The starting design was a helical minibinder of 72 residues, modelled against the strands and a neighbouring loop of a DUF1842 domain-containing protein from Caulobacter.

Target: MTAEVGTLHTQKTASDVLGLYFVKAVVGNAGTPGAPLVNLALSVQAASGHVAGIAEITQAVPGGNHRFPVTGQIYQTGFGPNHQLVSLQGEFVYSVPPPAIGSFLANFTAALSVDQQWNGSGGFNYVTTHVENVPVKNIA

Starting binder: SEEEEDELFDILVENKPEGDKKKGKFILRLIVPQLKGFSKEERKVLFRAAVAENPDLFSEDMLDEVIKKLFQ

This is the structural model for those sequences.
Amino acid sequence: MTAEVGTLHTQKTASDVLGLYFVKAVVGNAGTPGAPLVNLALSVQAASGHVAGIAEITQAVPGGNHRFPVTGQIYQTGFGPNHQLVSLQGEFVYSVPPPAIGSFLANFTAALSVDQQWNGSGGFNYVTTHVENVPVKNIA
Amino acid sequence: SEEEEDELFDILVENKPEGDKKKGKFILRLIVPQLKGFSKEERKVLFRAAVAENPDLFSEDMLDEVIKKLFQ
Repeated sequence: MTAEVGTLHTQKTASDVLGLYFVKAVVGNAGTPGAPLVNLALSVQAASGHVAGIAEITQAVPGGNHRFPVTGQIYQTGFGPNHQLVSLQGEFVYSVPPPAIGSFLANFTAALSVDQQWNGSGGFNYVTTHVENVPVKNIA
Repeated sequence: SEEEEDELFDILVENKPEGDKKKGKFILRLIVPQLKGFSKEERKVLFRAAVAENPDLFSEDMLDEVIKKLFQ
């Protein structure tokens, strides 16, 4: 609690002076076995809306774990408590699980609707997996 | 930790022009505590992103050295 408040205060102070802060968040149904999760570690430039960082997909299936750079943009929507719309994109090499052989460049996309604390909801796509209307939770 | 913050500040102060050293040190004091909640690999990526967004605050020559000393 105190550490989270201290971290949040520091992020707001840096955002107030630099327009720059960092986010750690999870997208997905974390309590659902087998659900895909996206772990985000992001640098946010609030003035431009630019986002850059790392996404890590975890899912308990073959070919369900990937880590890759992401970039994106924040748009301020001005309505509701989840007034930030976040668009993220990334690419990674997908290796087909055995016994098949091969790999291809796969796309990751996400769209999130979050409050100032990066809590809210969203969805994402990776390979053939499409996920909608799952929680976004700040964990930093 | 305070030691990691001090090392980062010392490196960056040494590599900044005199007027920019005070501005850079102030900015780093705002940034470095936020990075403590991230893994070493995450801190590297996020610090590089911060430098890219603010090129006038950080010289390119400092990036690899800062990563070695702070996020190793």

The binder's I31, L35, F38, L46 and A50 gathered around target F22, whose backbone formed a hydrogen bond with binder Q34. On helix 2, binder F26, I27 and L30 covered target A14, V17 and L18, while on helix 3, binder E42 made a salt bridge with target K24. All structures and binding outcomes here were computed, not measured. Below, residues belong to the binder unless labelled as the target's.

## Candidate 1

Predicted affinity for the Q34Y/E42L variant went down relative to the starting design. Leucine cannot keep the salt bridge to target K24, and tyrosine may have disrupted the backbone hydrogen bond. No reliable pose emerged, so both explanations are inferences.

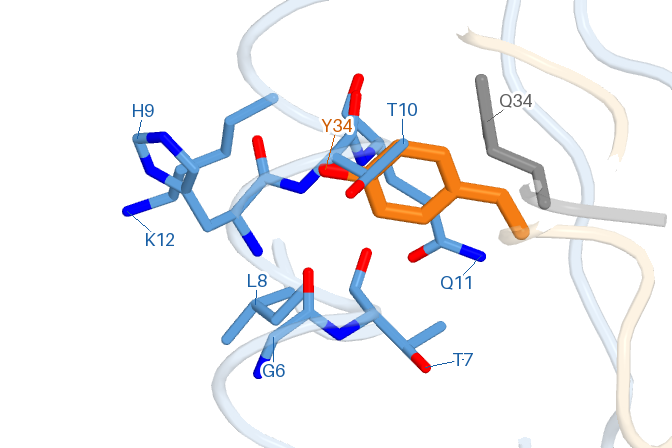
Q34Y overlaid on the earlier pose near target T10 and K12, with the old side chain gray, the new one orange and target residues blue. Only one of the repeated predictions is pictured each time, with dashes for its possible hydrogen bonds; the description keeps to bonds found in a majority of the models.

## Candidate 2

Once the binder acquired E41R/A49E/A50L, the complex was predicted to be less stable. Of the three original residues, only A50 had been well packed, against target L20 and F22. Leucine may have crowded that spot, although the variant's placement was uncertain.

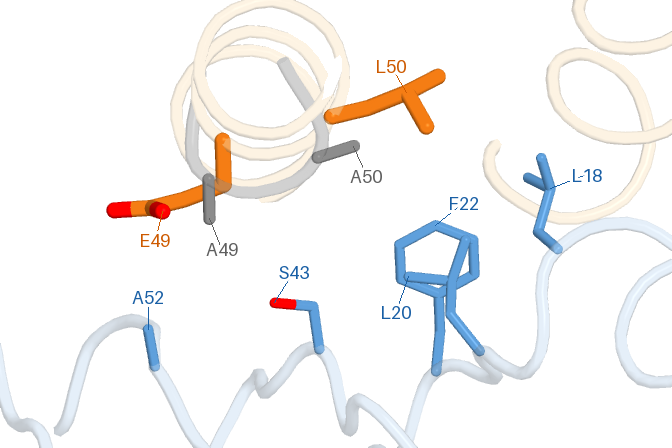
A50L and A49E beside target L20, F22, S43 and A52.

## Candidate 3

As far as predicted binding went, L46H/E53M was detrimental. L46 had nestled among target F22, A41, L42 and S43, while E53 only grazed the surface. Polar histidine probably suited the leucine's site poorly, but its contacts could not be established.

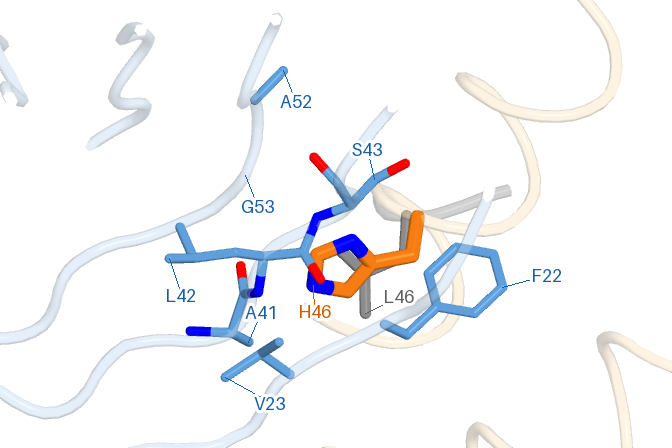
L46H overlaid on the earlier pose among target F22, A41, L42 and S43.

## Candidate 4

With I27V/L30E/E53L, the binder was expected to bind much as before, and the starting design remained the current lead. I27 and L30 had both touched target L18. Their exact chemistry may matter little, a tentative reading without a dependable model of the variant.

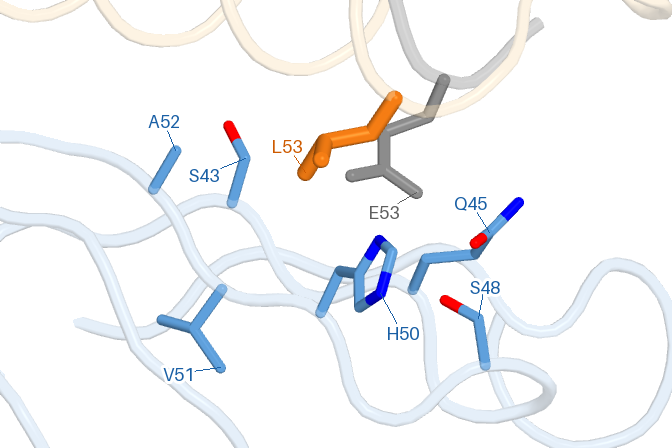
E53L near target Q45, S48 and H50.

## Candidate 5

For A50I/L63F, the computed call was worse. L63 had no steady target contact, so crowding of target L20 and F22 by the branched isoleucine is a plausible cause. The pose was unresolved, however, and L63F could have affected the binder's fold.

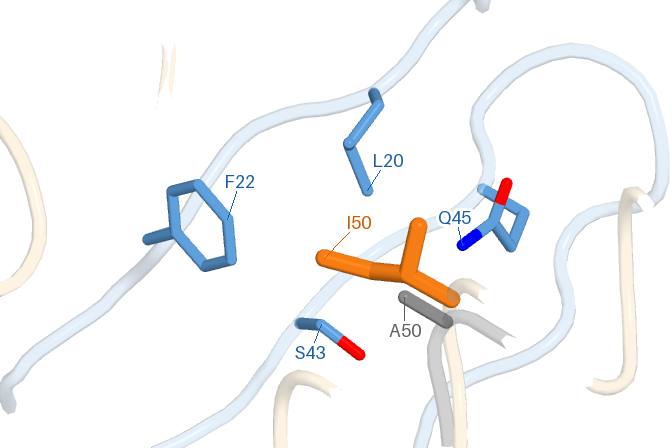
A50I beside target L20 and F22.

## Candidate 6

Predicted affinity fell for F38W/A50Y. F38 had rested on target F22, V23, K24 and A41, and A50 also met target F22. Both edits added bulk around this one ring, perhaps too much, though no trustworthy arrangement was found.

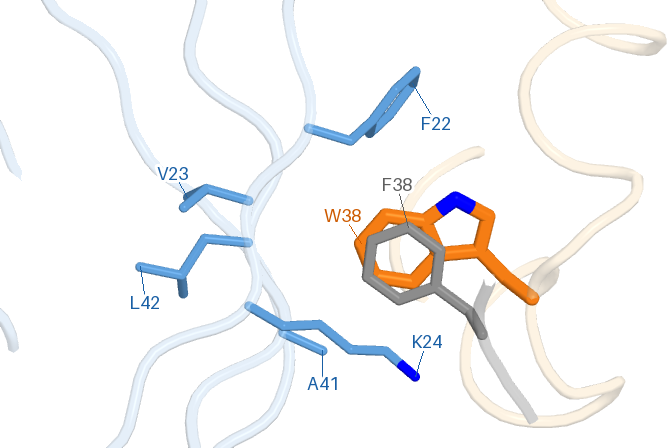
F38W near target F22, V23, K24 and A41.

## Candidate 7

Given F38Y/L46N, the modelled complex was less stable. Both original side chains had covered target F22 and A41. The new contacts were uncertain, but burying a hydroxyl or an amide is generally costly without a hydrogen-bond partner.

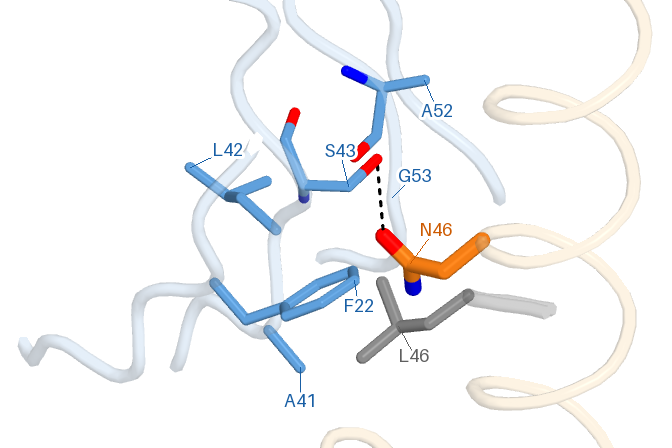
L46N among target F22, A41, L42 and S43.

## Candidate 8

In terms of computed binding, I31Y/Q34L was harmful. Tyrosine may have been too large for I31's place on target L20 and F22, and leucine's side chain cannot hydrogen-bond as Q34 had. The variant could not be placed reliably.

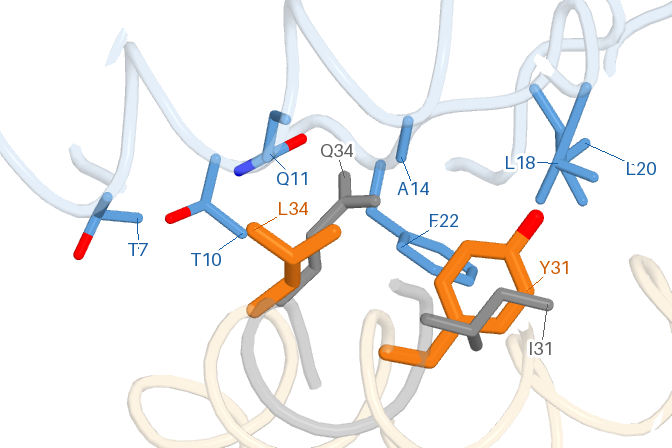
Q34L and I31Y near target A14, L18, L20 and F22.

## Candidate 9

With L46F/A49I, the binder was predicted to bind less avidly. L46 had been closely surrounded, whereas A49 only brushed target S43 and A52. Although the new pose was doubtful, both replacements were hydrophobic, suggesting that size and shape also mattered.

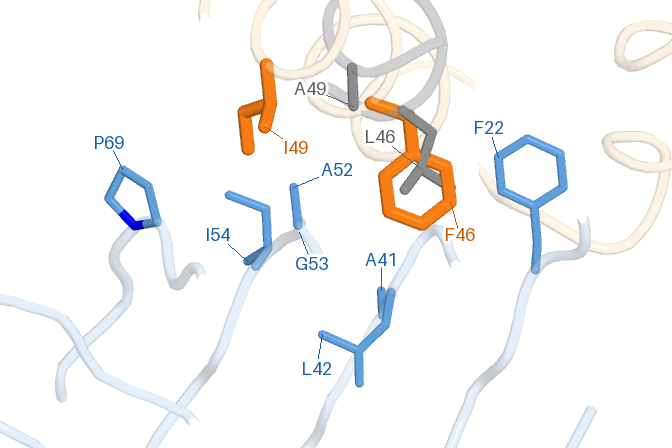
L46F and A49I near target F22, A41 and A52.

## Candidate 10

For F26Y/E53D, the computed call was better, and this became the current lead. Y26 touched target V17 just as F26 had. Where E53 had skimmed the surface, the shorter D53 settled against target Q45 and H50 and hydrogen-bonded to the histidine. That may explain the gain, but neither edit was tested alone.

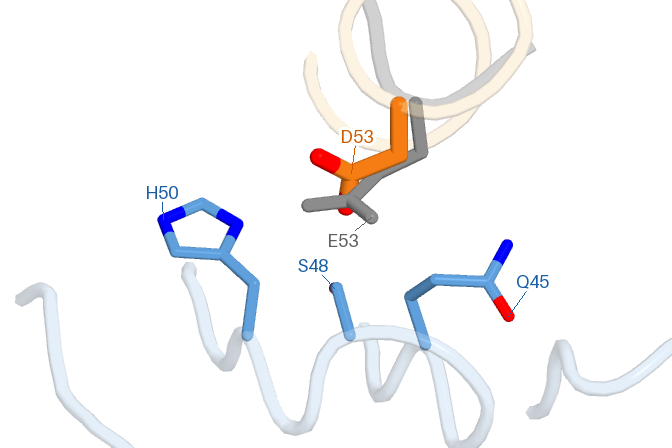
E53D beside target Q45, S48 and H50.

## Candidate 11

Predicted affinity rose sharply when A52L/E60T was added, and both edits were carried forward. Neither position steadily touched the target before or after, so the contacts do not explain this large gain. An effect on the binder's own fold is possible.

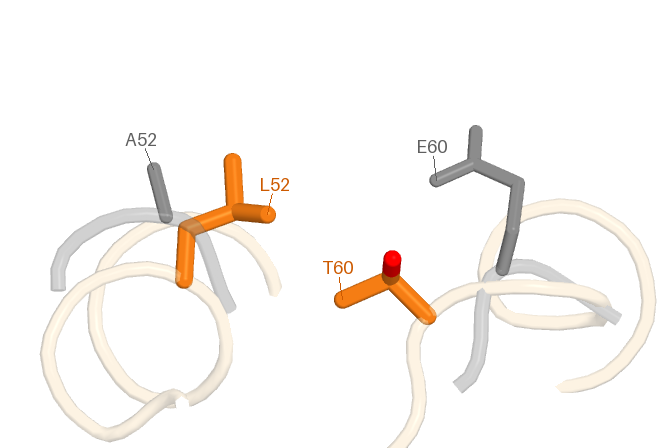
A52L and E60T, with no target residue close enough to draw.

## Candidate 12

After the current lead acquired E41Y/A49T, the complex was predicted to be far less stable. Y41 kept E41's contact with target R67 and added target I54, while T49 stayed as marginal as A49. Elsewhere, I31 traded target L20 for target L18 amid other changes along helix 2, hinting at an unfavorable shift in seating.

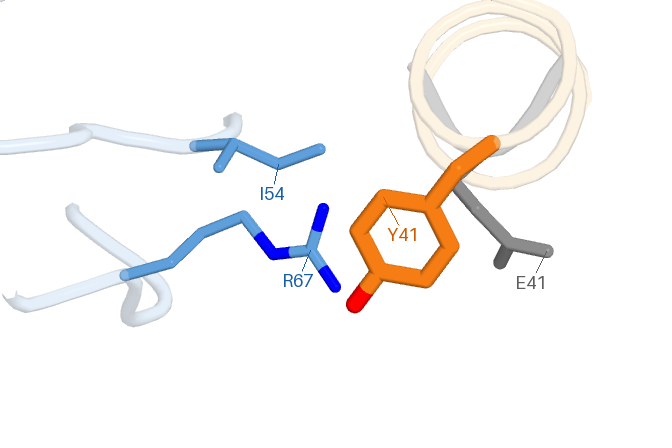
E41Y beside target I54 and R67.

## Candidate 13

As far as predicted binding went, D20V/M62H was beneficial, and the variant became the current lead. Neither the old nor the new residues made lasting target contacts, leaving the improvement unexplained.

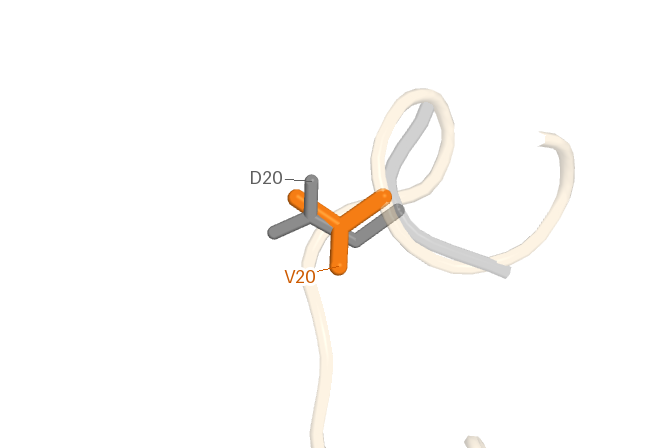
D20V, with no target residue near enough to show.

## Candidate 14

With A49I/N54M, the binder was expected to bind less avidly. I49 gained packing against target A52, but M54, while still touching target L18, lost N54's hydrogen bond to target Q45. A50 also parted from target L20. Such losses may have outweighed the added packing.

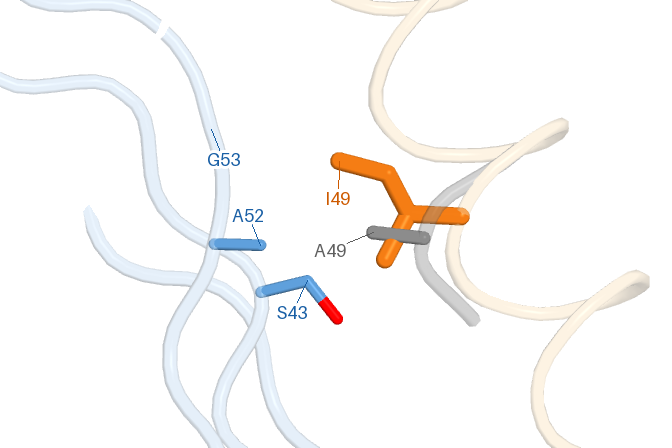
A49I near target S43, A52 and G53.

## Candidate 15

For L30M/L46G/A49K, the computed call was far worse. L30 had lain against target T13 and A14, and A49 at the interface's edge. Glycine removed L46's side chain from the hydrophobic center and tends to destabilize helices. That makes it a suspect, but three edits and no credible pose prevent assigning blame.

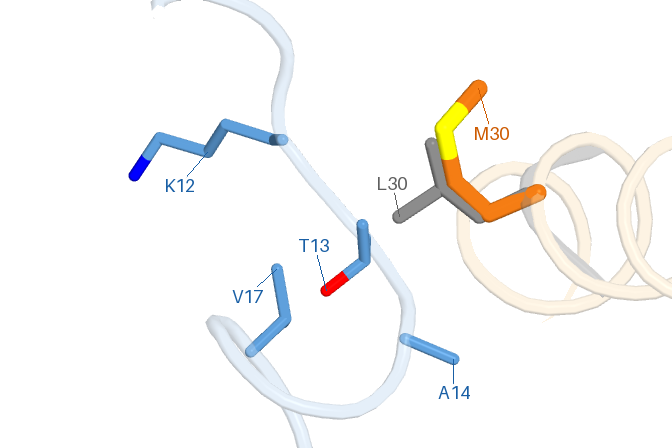
L30M overlaid on the earlier pose near target T13 and A14.

## Candidate 16

Predicted affinity dropped steeply for I31L/E42V. L31 preserved the contacts with target L20 and F22, but V42 lost the salt bridge to target K24 and scarcely reached the surface. E41 also lost its salt bridge to target R67. The contacts point toward E42V without isolating it.

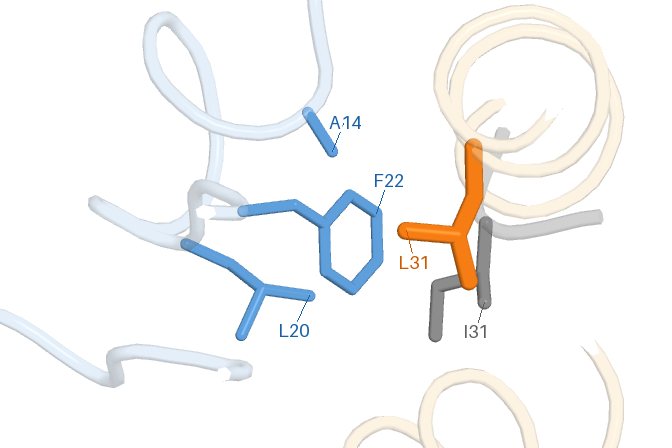
I31L beside target A14, L20 and F22.

## Candidate 17

Given Y26Q/L30K/E41R, the modelled complex was more stable, and all three edits were kept. Q26 let go of target V17, and K30 retained target A14 but not T13. Meanwhile, Q34 gained contact with target K12 and a hydrogen bond to the backbone of target T13. R41 still lay against target I54, but replaced the salt bridge to target R67 with a close pairing of like charges. A better fit along the target loop may have offset that cost.

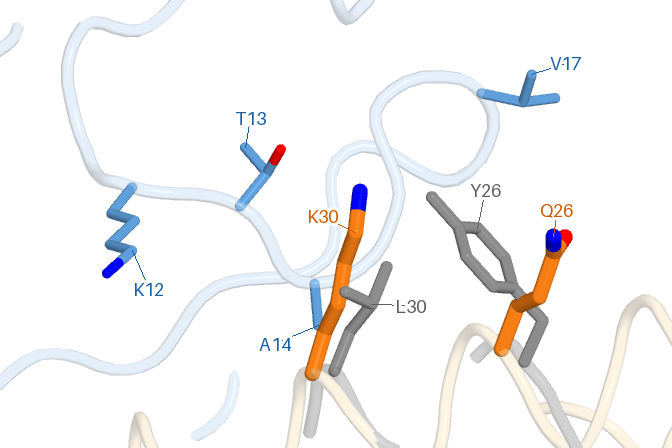
L30K and Y26Q near target K12, T13, A14 and V17.

## What the predictions favor

Candidate 17 was the best design overall, with a confidently modelled interface and far better predicted binding than the start. It carried D20V/F26Q/L30K/E41R/A52L/E53D/E60T/M62H.

Final binder: SEEEEDELFDILVENKPEGVKKKGKQILRKIVPQLKGFSKRERKVLFRAAVLDNPDLFSTDHLDEVIKKLFQ

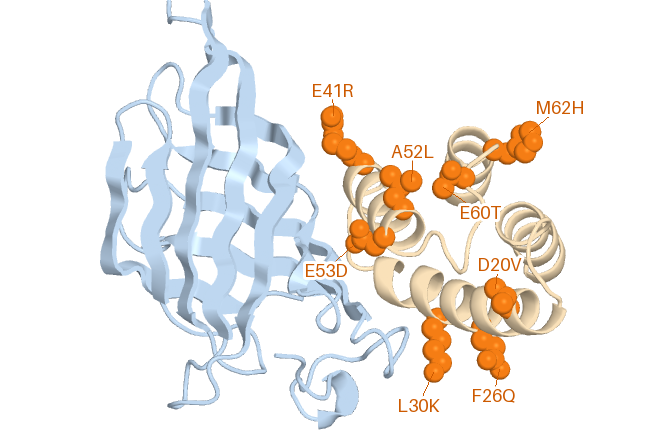
The final complex, with the target pale blue, the binder pale orange and side chains that differ from the start as orange spheres.

The predictions favor a closely fitted hydrophobic patch around target F22: aliphatic side chains at binder positions 31, 35 and 46, phenylalanine at 38 and a small alanine at 50, with V45 covering target G53 and I54 nearby. Around it they favor polar partners: Q34 for the target backbone, acidic E42 for target K24, the short D53 for target H50 and N54 for target Q45. Positions 26 and 30 accepted polar residues, and the salt bridge at 41 was dispensable. Positions outside the interface also deserve attention, since edits there brought a large predicted gain.

The predictions discourage enlarging 38, 49 or 50, replacing L46, and putting hydrophobic residues at 34, 42 or 54. Because every candidate combined edits, these preferences for individual positions remain inferences.